# Tuning an antibody Fv against the exodeoxyribonuclease VII small subunit

The starting design is an antibody Fv that lies along two acidic helices of its target, the exodeoxyribonuclease VII small subunit from Coriobacteriales. Its heavy chain (HC) covers the helices, while its light chain (LC) meets the N-terminal loop. Every structure and every change in binding here is computed, not measured.

Target: MASKPDTSSYERFSDVTDRLDEIVAAVRDKGTSLERSLDLFDEAIALGTRAVDLVDKVAFSPEERERLVDKS

Starting design: VH: QVQLQQPGAELVKPGTSMKLSCKASGYNLPLVHIHWVKQRPGQGLEWIGMISLLKGRAKYNENFKSKATLTVDKSSSTAYMQFSSLTSEDSAVYYCVRDDGGPYYSSDYSDYWGQGTTLTVSS VL: DIVLTQSPASLAVSLGQRATISCRASESVTSNGKSSLHWYQQKPGQPPKLLIFRASNLQSGIPVRFSGSGSRTDFTLTINPVEADDVATYYCHQNRYLPWTFGSGTKLEIK

The predicted pose of the binder on its target:
């Protein structure tokens, strides 16, 4: 439970946003337990961090990168 | 109970196109990725690719990109693998495998493999 | 691509004895203390059946005589004691990276 999710397999930004959409749909499902929802929430937090890292790897100036992060 | 339903056997001629199905049922279907695995008679297991049931985005093993196309029908929770131009080398059992995604939570449930479709390509 | 090297390719063990199967990954499949290395049993005409997930966790409904150990690149499946029902082919599998990869398999037979 306390282990940090490893998000390195999400290589493209669309991989992250697709997974976030899947998580949102799953937590809205009446059949999803509280324990499962909390695990999915932890994953979503880690995915948010991964999304920022993937944006930072694009060849932008520091100023341009800051604007992209603010939009997230 | 979580299940993946596949047809049992298909017999087809070389040069034709074929579409194999894998119907998913159970809980948490929005999280589900369907993976496809090939096993030739008496041989090991090869990963073909995967597709998200919700998003319909596919990823492929480079070795299979020109052979197989993965699609989904979201309304029926069914994944499909379509072959281009079948040859005898495509004769194998094809499994679909359920993966709920995420870095630490795959395969927390009991065995989520389909029963496999035995594809025979013969003149 | 992560290459999984299983050894031995085949193994003959007397009933009641210990069987040990090795799987070595070409790169670490462990991150943050979690190993994405799994063990499957396959009998003819059946899909692979999950025995051990994440290196050492016993799947529900699998007898305790099956156990797994290891981390990073070196993993072991142990069957102790071996019973007649254990005649099958065993595969290791990694799903830390795409493409998914599998060991070449180990056939277990009873002497």
């Amino acid at each position: 439970m306390a282990s940090k999710p490893d998000t390195s397999s999400y290589e493209r930004f669309s991989d992250v946003t697709d997974r976030l959409d899947e998580i949102v749909a799953a937590v809205r499902d009446k059949g999803t337990s509280l324990e499962r929802s909390l695990d999915l929430f932890d994953e979503a937090i880690a995915l948010g961090t991964r999304a920022v890292d993937l944006v930072d790897k694009v060849a932008f100036s520091p100023e341009e990168r800051e604007r992209l992060v603010d939009k997230s | 109970q979580v299940q993946l339903q596949q047809p049992g056997a298909e017999l087809v001629k070389p040069g034709t196109s074929m579409k194999l199905s894998c119907k998913a049922s159970g809980y948490n279907l929005p999280l589900v990725h369907i993976h496809w695995v090939k096993q030739r008679p008496g041989q090991g297991l090869e990963w073909i690719g995967m597709i998200s049931l919700l998003k319909g985005r596919a990823k492929y093993n480079e070795n299979f990109k020109s052979k197989a196309t993965l699609t989904v029908d979201k309304s029926s929770s069914t994944a499909y693998m379509q072959f281009s131009s079948l040859t005898s080398e495509d004769s194998a059992v094809y499994y679909c495998v359920r993966d709920d995604g995420g870095p630490y939570y795959s395969s927390d449930y009991s065995d989520y493999w389909g029963q496999g479709t035995t594809l025979t390509v013969s003149s | 691509d992560i290459v999984l090297t299983q050894s031995p390719a085949s193994l003959a063990v007397s009933l009641g004895q210990r069987a040990t199967i090795s799987c070595r990954a070409s790169e670490s499949v462990t991150s943050n203390g979690k190993s994405s290395l799994h063990w499957y049993q396959q009998k003819p005409g059946q899909p692979p059946k999950l025995l051990i997930f994440r290196a050492s966790n016993l799947q529900s409904g699998i007898p305790v005589r099956f156990s797994g150990s290891g981390s990073r690149t070196d993993f072991t499946l142990t069957i102790n004691p071996v019973e007649a029902d254990d005649v099958a082919t065993y595969y290791c599998h990694q799903n830390r990276y795409l493409p998914w990869t599998f060991g070449s398999g180990t056939k277990l037979e009873i002497k």

Numbering is sequential along each chain, and residues without an HC or LC label belong to the target. HC Leu31 rests against Glu22, Ile23, Ala26 and Leu40. Nearby, HC Lys55, HC Arg57 and HC Lys59 pair with Asp21, Asp18 and Asp15. Each variant is built on the incumbent, the best design so far, and compared with it.

## Variant 1

The swaps are HC p.Asn28Ala + p.Leu31Gln + p.Ser52Ala + p.Tyr105Arg. HC Asn28 hydrogen-bonds to Thr32 and HC Ser52 to Glu22. HC Leu31 fills its largely nonpolar patch, and HC Tyr105 has no lasting contact.

This binder is predicted to bind less tightly. Both alanines forfeit hydrogen bonds, while the glutamine bonds to Arg36 but packs only against Ala26. These losses probably outweigh the new bond.

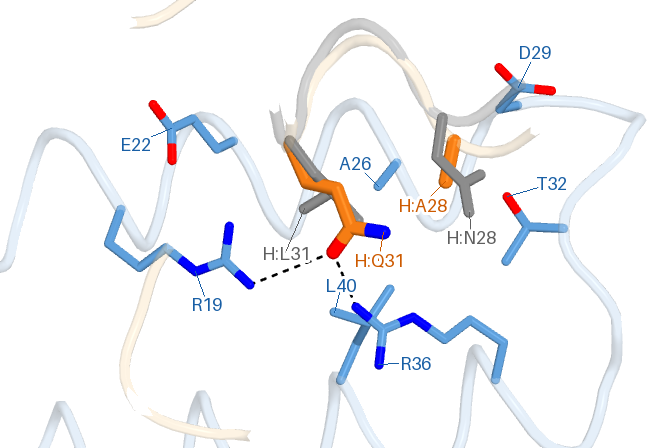
HC p.Leu31Gln + p.Asn28Ala near Glu22, Ala26, Thr32 and Arg36, with old side chains gray, new ones orange and target residues blue. Each close-up shows one of several predicted models, with close polar atoms joined by dashes; the discussion ignores those that don't recur across predictions.

## Variant 2

HC p.Asn28Tyr + p.Leu31Arg + p.Gly101Trp replaces the same asparagine and leucine, plus a glycine that grazes Arg19.

The variant likely ranks far below the incumbent. No reliable pose emerges, so its contacts are unknown. Three larger side chains may overcrowd the site.

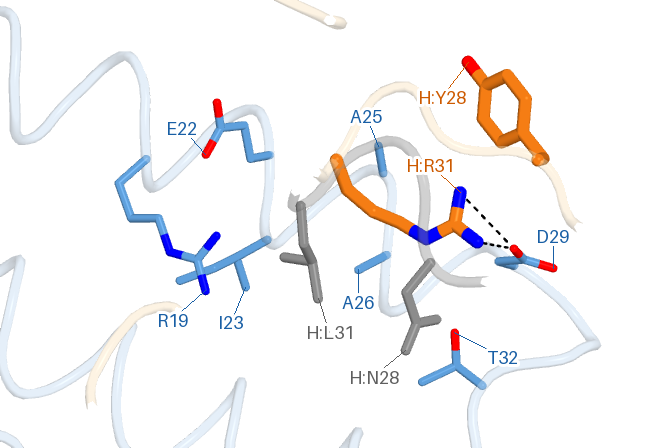
HC p.Leu31Arg + p.Asn28Tyr with Arg19, Ile23, Ala26 and Thr32.

## Variant 3

Next comes HC p.Pro30Ala + p.Gly102Pro + p.Pro103Thr + LC p.Asn32Asp. HC Pro30 lies against Ala25 and Ala26, HC Gly102 makes only glancing contacts, and HC Pro103 meets Pro5, Asp6, Tyr10 and Glu43. LC Asn32 bonds to the Lys4 backbone.

These swaps may make a more potent binder, and all four carry forward in the new incumbent. HC Pro102 now packs against Pro5, Tyr10 and Glu43, and HC Thr103 bonds to Glu43, although the other two positions lose contacts. Proline restricts the backbone, so relocating it may reshape CDR-H3 favorably.

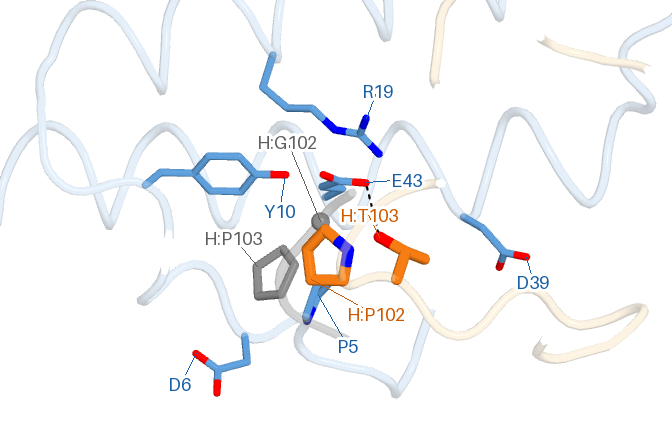
HC p.Pro103Thr + p.Gly102Pro near Pro5, Tyr10, Asp39 and Glu43, with the old binder laid onto the new pose.

## Variant 4

In HC p.Leu54Arg + p.Asp100Asn + LC p.Arg96His, the leucine covers Glu22 and the aspartate makes a backbone hydrogen bond with Arg19. LC Arg96 pairs with Asp6 and bonds to Ser8 and Ser9.

The modelled hold on the target is much weaker. HC Arg54 gains a salt bridge to Asp21, but HC Ser52 releases Glu22. LC His96, shorter and mostly neutral, retains only a hydrogen bond to Asp6, plausibly loosening the grip on the N-terminal loop.

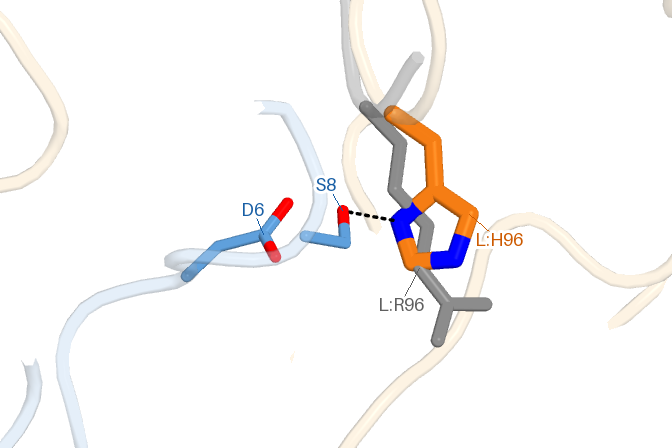
LC p.Arg96His beside Asp6 and Ser8.

## Variant 5

HC p.Ala30Pro + p.Thr103Pro + LC p.Asp32Asn restores three starting residues. The outgoing alanine touches Ala25, the threonine meets Asp39 and Glu43, and the aspartate skims Lys4.

The prediction classes this variant as affinity-neutral, so the incumbent stays. The Ala26 contact and Lys4 bond return, while HC Pro103 has no stable partner. Only HC Pro102 separates this variant from the start, making it the likely source of the earlier gain.

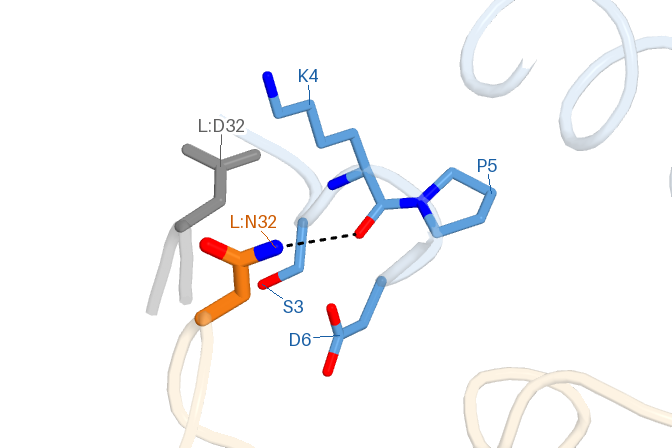
LC p.Asp32Asn alongside Ser3, Lys4, Pro5 and Asp6.

## Variant 6

HC p.Leu31Tyr + p.Pro102Asn + LC p.Arg96Ala alters the leucine on Ile23 and Leu40, the proline on Glu43 and the arginine paired with Asp6.

The binder is expected to bind less tightly. The pose shifts, the tyrosine packs only against Arg36, and the asparagine and alanine scarcely reach the target. New packing by HC Tyr105 on Asp42 and Glu43 apparently cannot compensate.

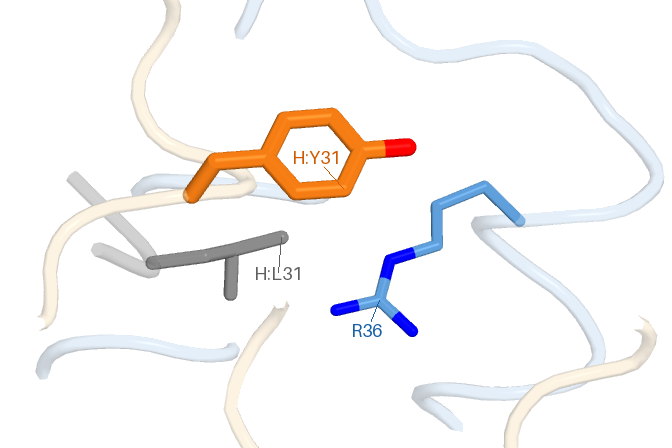
HC p.Leu31Tyr near Arg36, with the old binder laid onto the new pose.

## Variant 7

The swaps are HC p.Arg57Gln + p.Tyr105Gln + LC p.Asp32Ser + p.Ser36Asp. HC Arg57 forms a salt bridge with Asp18, and the other three contribute little contact.

This design likely ranks well beneath the incumbent. HC Gln105 gains Glu35, Leu38 and Asp39, but HC Gln57 offers only a hydrogen bond to Asp15. Removing a positive charge probably hurts against so acidic a surface.

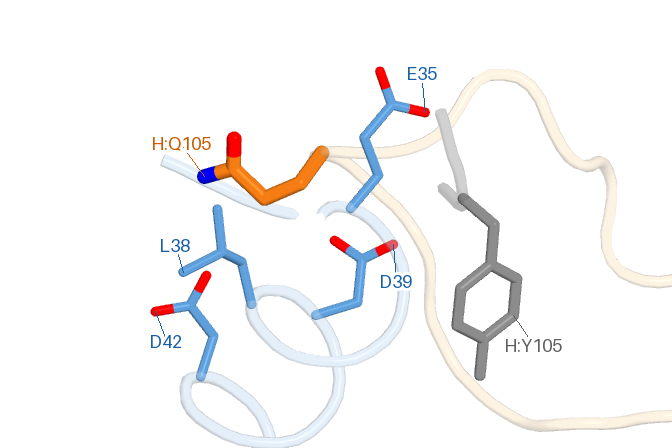
HC p.Tyr105Gln near Glu35, Leu38 and Asp39, with the old binder laid onto the new pose.

## Variant 8

HC p.Leu31Ile + p.Ser52Ile + LC p.Asp32Asn + p.Leu98Ser changes the leucine in the nonpolar patch and the serine bonded to Glu22. Both LC residues touch the N-terminal loop only lightly.

The combination may leave the binder far less potent. HC Ile31 still meets Arg19 and Glu22 but loses Ile23, Ala26 and Leu40, perhaps because it branches closer to the backbone. HC Ile52 crowds the Glu22 carboxylate with no hydroxyl to offer.

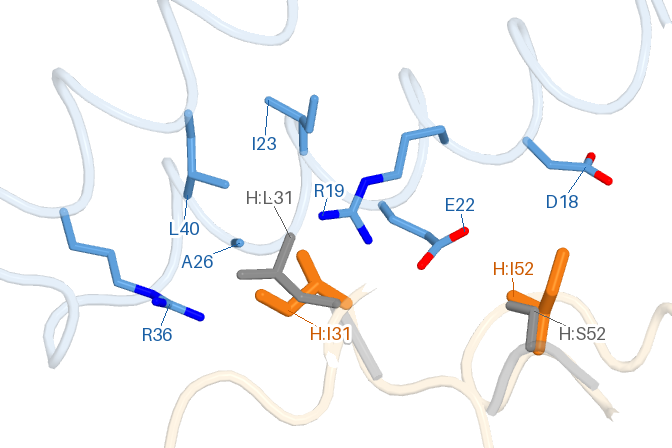
HC p.Leu31Ile + p.Ser52Ile among Asp18, Glu22, Ile23 and Leu40.

## Variant 9

In HC p.Leu31Phe + p.Pro102Asp + p.Ser106Phe + LC p.Lys34Arg, the leucine and proline hold their usual sites. The serine bonds to Glu35, and the lysine lies against Ser3.

The computed hold is much weaker, and no pose can be trusted. A rigid ring may fit the leucine's site poorly, and an aspartate near Glu43 could be repelled.

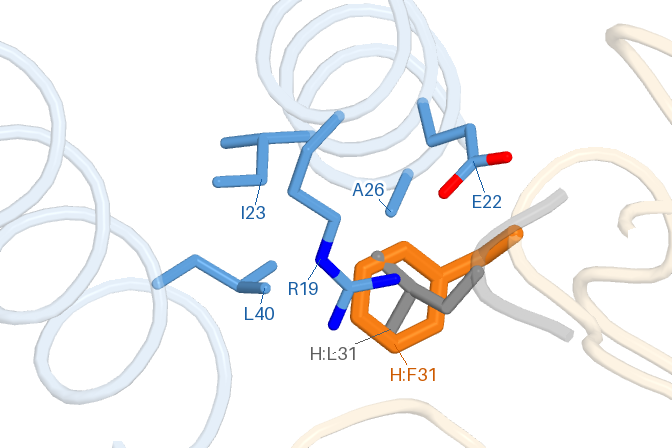
HC p.Leu31Phe with Glu22, Ile23, Ala26 and Leu40.

## Variant 10

HC p.Lys55Arg + p.Arg57Lys + p.Ser106Arg exchanges the bases paired with Asp21 and Asp18 and replaces the serine bonded to Glu35.

The predicted effect is reduced affinity. The salt bridges survive, but HC Arg55 stops packing on Asp21 and Glu22, HC Lys57 stops packing on Asp18, and HC Arg106 makes no hydrogen bond to Glu35. Shape seems to matter alongside charge.

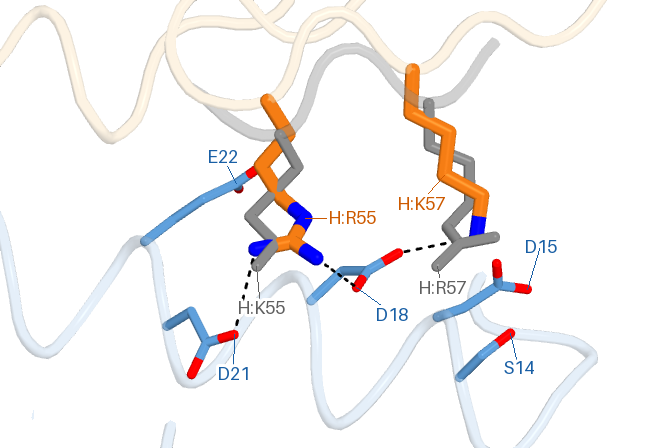
HC p.Lys55Arg + p.Arg57Lys facing Asp18, Asp21 and Glu22.

## Variant 11

The swaps are HC p.Val32Ala + LC p.Ser31Asp + p.Lys34Ile. The valine has no persistent target contact, the serine brushes Asp6, and the lysine rests on Ser3.

This binder is predicted to bind more tightly and becomes the incumbent, keeping all three swaps. LC Asp31 packs on Ser3 and bonds to the Lys4 backbone, while LC Ile34 only grazes Ser3. LC Arg96 also gains a bond to the Lys4 backbone, and HC Asn28 one to Asp29. These additions may explain the gain, though no swap is isolated.

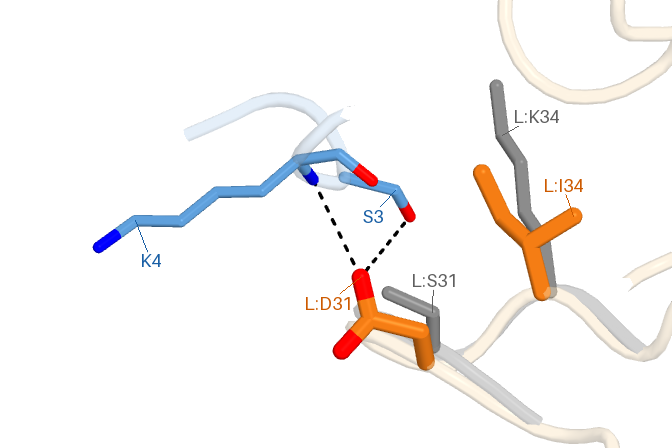
LC p.Ser31Asp + p.Lys34Ile near Ser3 and Lys4, with the old binder laid onto the new pose.

## Variant 12

In HC p.Tyr27Val + p.Asn28Arg + p.Gly101Glu, the tyrosine bonds to the backbone of Gly31 and Thr32. The asparagine bonds to Asp29, Thr32 and Arg36, and the glycine skims Arg19.

The variant likely falls far below the incumbent. HC Arg28 pairs with Asp29, but HC Val27 loses contact and HC Leu31 slips off Ile23 and Leu40. HC Glu101 sits near the like-charged Glu43, probably adding repulsion.

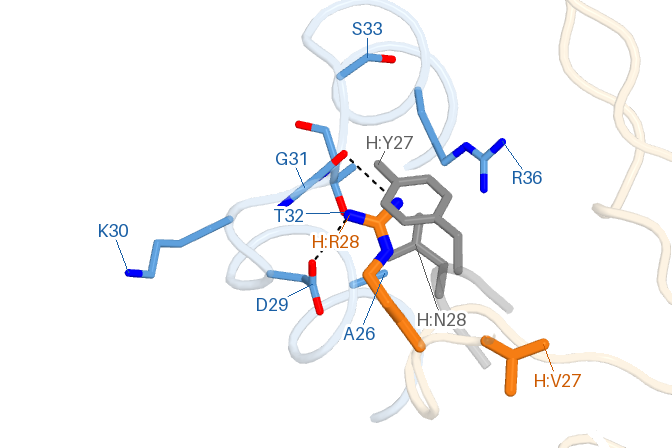
HC p.Asn28Arg + p.Tyr27Val beside Asp29, Gly31 and Thr32.

## Variant 13

HC p.Leu31Asp + p.Ser106Asn + LC p.Ile34Thr + p.Tyr97Phe replaces the leucine in the patch, two residues grazing Asp39 and Ser3, and a tyrosine resting on Asp6.

These swaps may sharply lower potency, and they yield no dependable pose. A carboxylate would plausibly be unwelcome among nonpolar residues and next to Glu22.

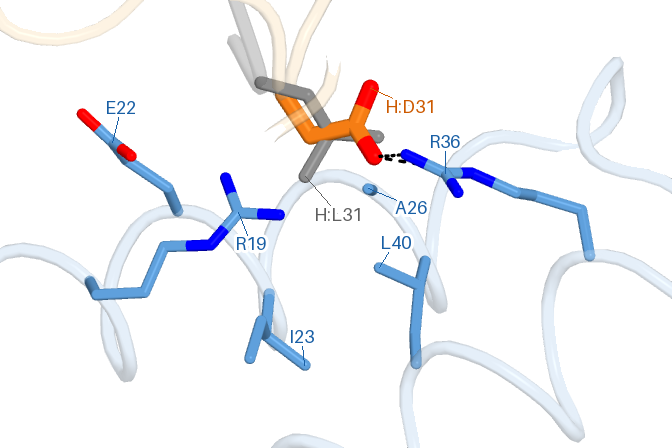
HC p.Leu31Asp with Arg19, Glu22, Ile23 and Leu40.

## Variant 14

Next is HC p.Leu31Phe + p.Lys55Tyr + p.Tyr105Glu + LC p.Asp31Gly. Besides the leucine, this removes the lysine bridging Asp18 and Asp21, a tyrosine skimming Asp39 and Asp42, and the aspartate bonded to Lys4.

The predicted hold is far weaker, again without a credible pose. The ring may fit badly, and losing a base while adding an acid probably suits this target poorly.

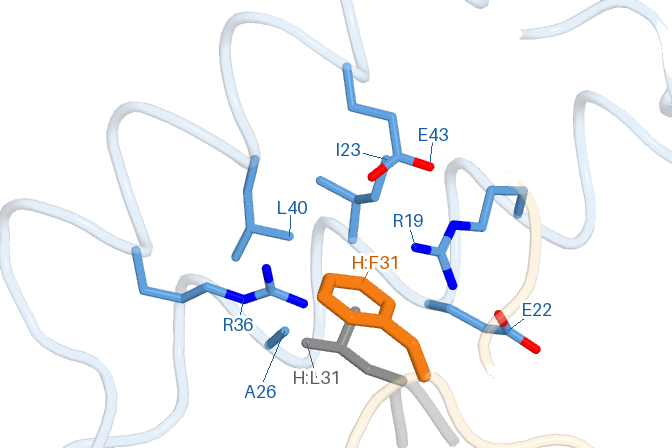
HC p.Leu31Phe with Ile23, Ala26, Arg36 and Leu40.

## Variant 15

In HC p.Ser107Tyr + p.Asp111Val + LC p.Asp31Ser + p.Tyr97Lys, neither HC residue has a regular target contact. LC Asp31 holds Ser3 and Lys4, and LC Tyr97 touches Asp6.

The computed affinity is about unchanged, and the incumbent stays. LC Ser31 packs on Asp6, LC Lys97 loses contact, and the Lys4 bonds disappear, while HC Ser106 gains a bond to Asp39. LC Asp31 therefore looks replaceable, at least in this combination.

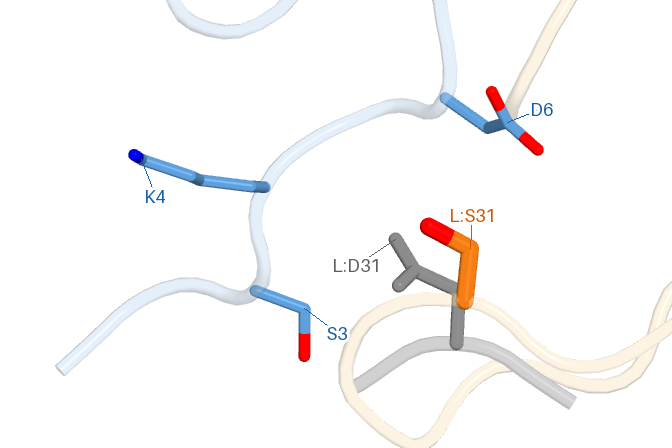
LC p.Asp31Ser beside Ser3, Lys4 and Asp6.

## Variant 16

HC p.Gly101Phe + p.Pro102Asn + LC p.Tyr97Arg changes the glycine near Arg19, the proline on Glu43 and the tyrosine on Asp6.

The binder is expected to bind much less tightly. All three newcomers make only marginal contact. The glycine-proline pair may set a loop shape that these replacements cannot reproduce.

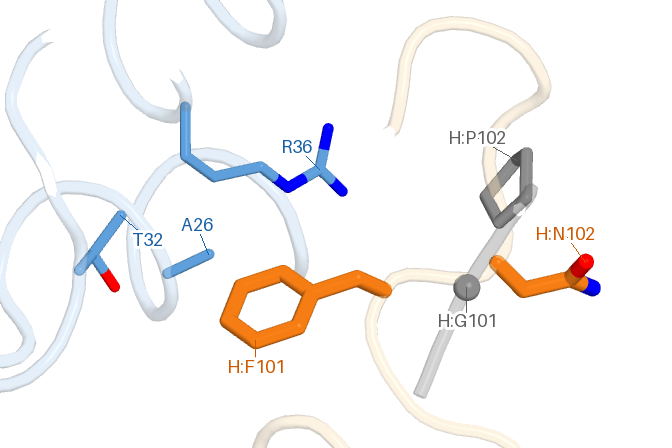
HC p.Pro102Asn + p.Gly101Phe near Ala26, Thr32 and Arg36, with the old binder laid onto the new pose.

## Variant 17

In HC p.Ala30His + p.Leu54His + LC p.Asp31Leu, the alanine skims Glu22 and Ala25, the leucine covers Glu22, and the aspartate holds Ser3 and Lys4.

The variant likely ranks far behind the incumbent. Both histidines pack on Ala25, but LC Leu31 finds no partner and HC Asn28 releases Asp29. Variant 15 tolerates losing the Lys4 bonds, so the contacts do not fully explain this drop.

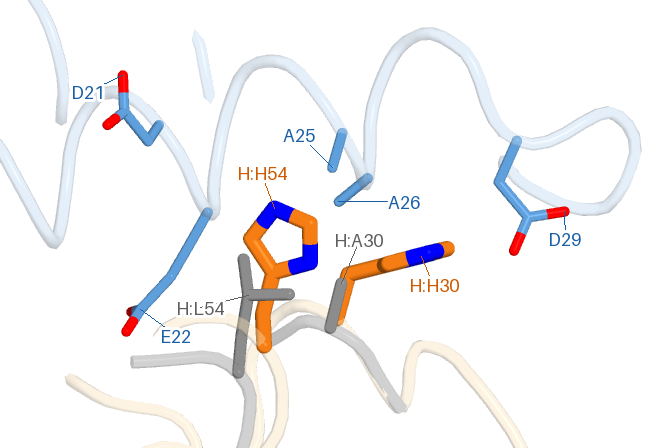
HC p.Leu54His + p.Ala30His against Glu22, Ala25 and Ala26.

## What the target wants

Variant 11 is the best design overall, predicted to bind more tightly than the start, with moderate confidence in its interface. It carries HC p.Pro30Ala + p.Val32Ala + p.Gly102Pro + p.Pro103Thr + LC p.Ser31Asp + p.Asn32Asp + p.Lys34Ile.

Final design: VH: QVQLQQPGAELVKPGTSMKLSCKASGYNLALAHIHWVKQRPGQGLEWIGMISLLKGRAKYNENFKSKATLTVDKSSSTAYMQFSSLTSEDSAVYYCVRDDGPTYYSSDYSDYWGQGTTLTVSS VL: DIVLTQSPASLAVSLGQRATISCRASESVTDDGISSLHWYQQKPGQPPKLLIFRASNLQSGIPVRFSGSGSRTDFTLTINPVEADDVATYYCHQNRYLPWTFGSGTKLEIK

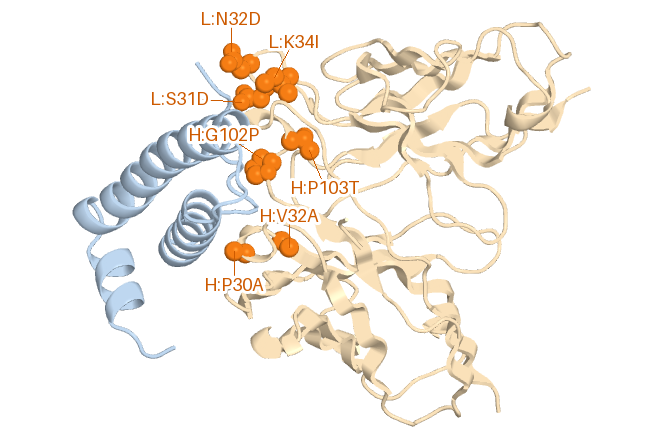
The final complex, with the target pale blue, the binder pale orange and side chains that differ from the start as orange spheres.

Because the swaps come in groups, most single-position preferences are inferences. The predictions favor HC Leu31 against Ile23, Ala26 and Leu40, since every variant replacing it fares worse, even with isoleucine. They favor HC His33 and HC Ser52 as hydrogen-bond partners for Glu22, with HC Leu54 packed alongside. HC Lys55, HC Arg57 and HC Lys59 supply positive charge along Glu11, Asp15, Asp18 and Asp21.

HC Tyr27 and HC Asn28 provide hydrogen bonds to the loop between the helices. In CDR-H3, the models favor HC Asp100 paired with Arg36, a small HC Gly101, and HC Pro102, the best-supported improvement. LC Arg96 helps hold the N-terminal loop, whose other contacts appear more adaptable.

The predictions disfavor aromatic, polar or charged replacements for HC Leu31, bulk at HC positions 54 and 101, new acids near Glu43, and loss of the bases facing the acidic helix.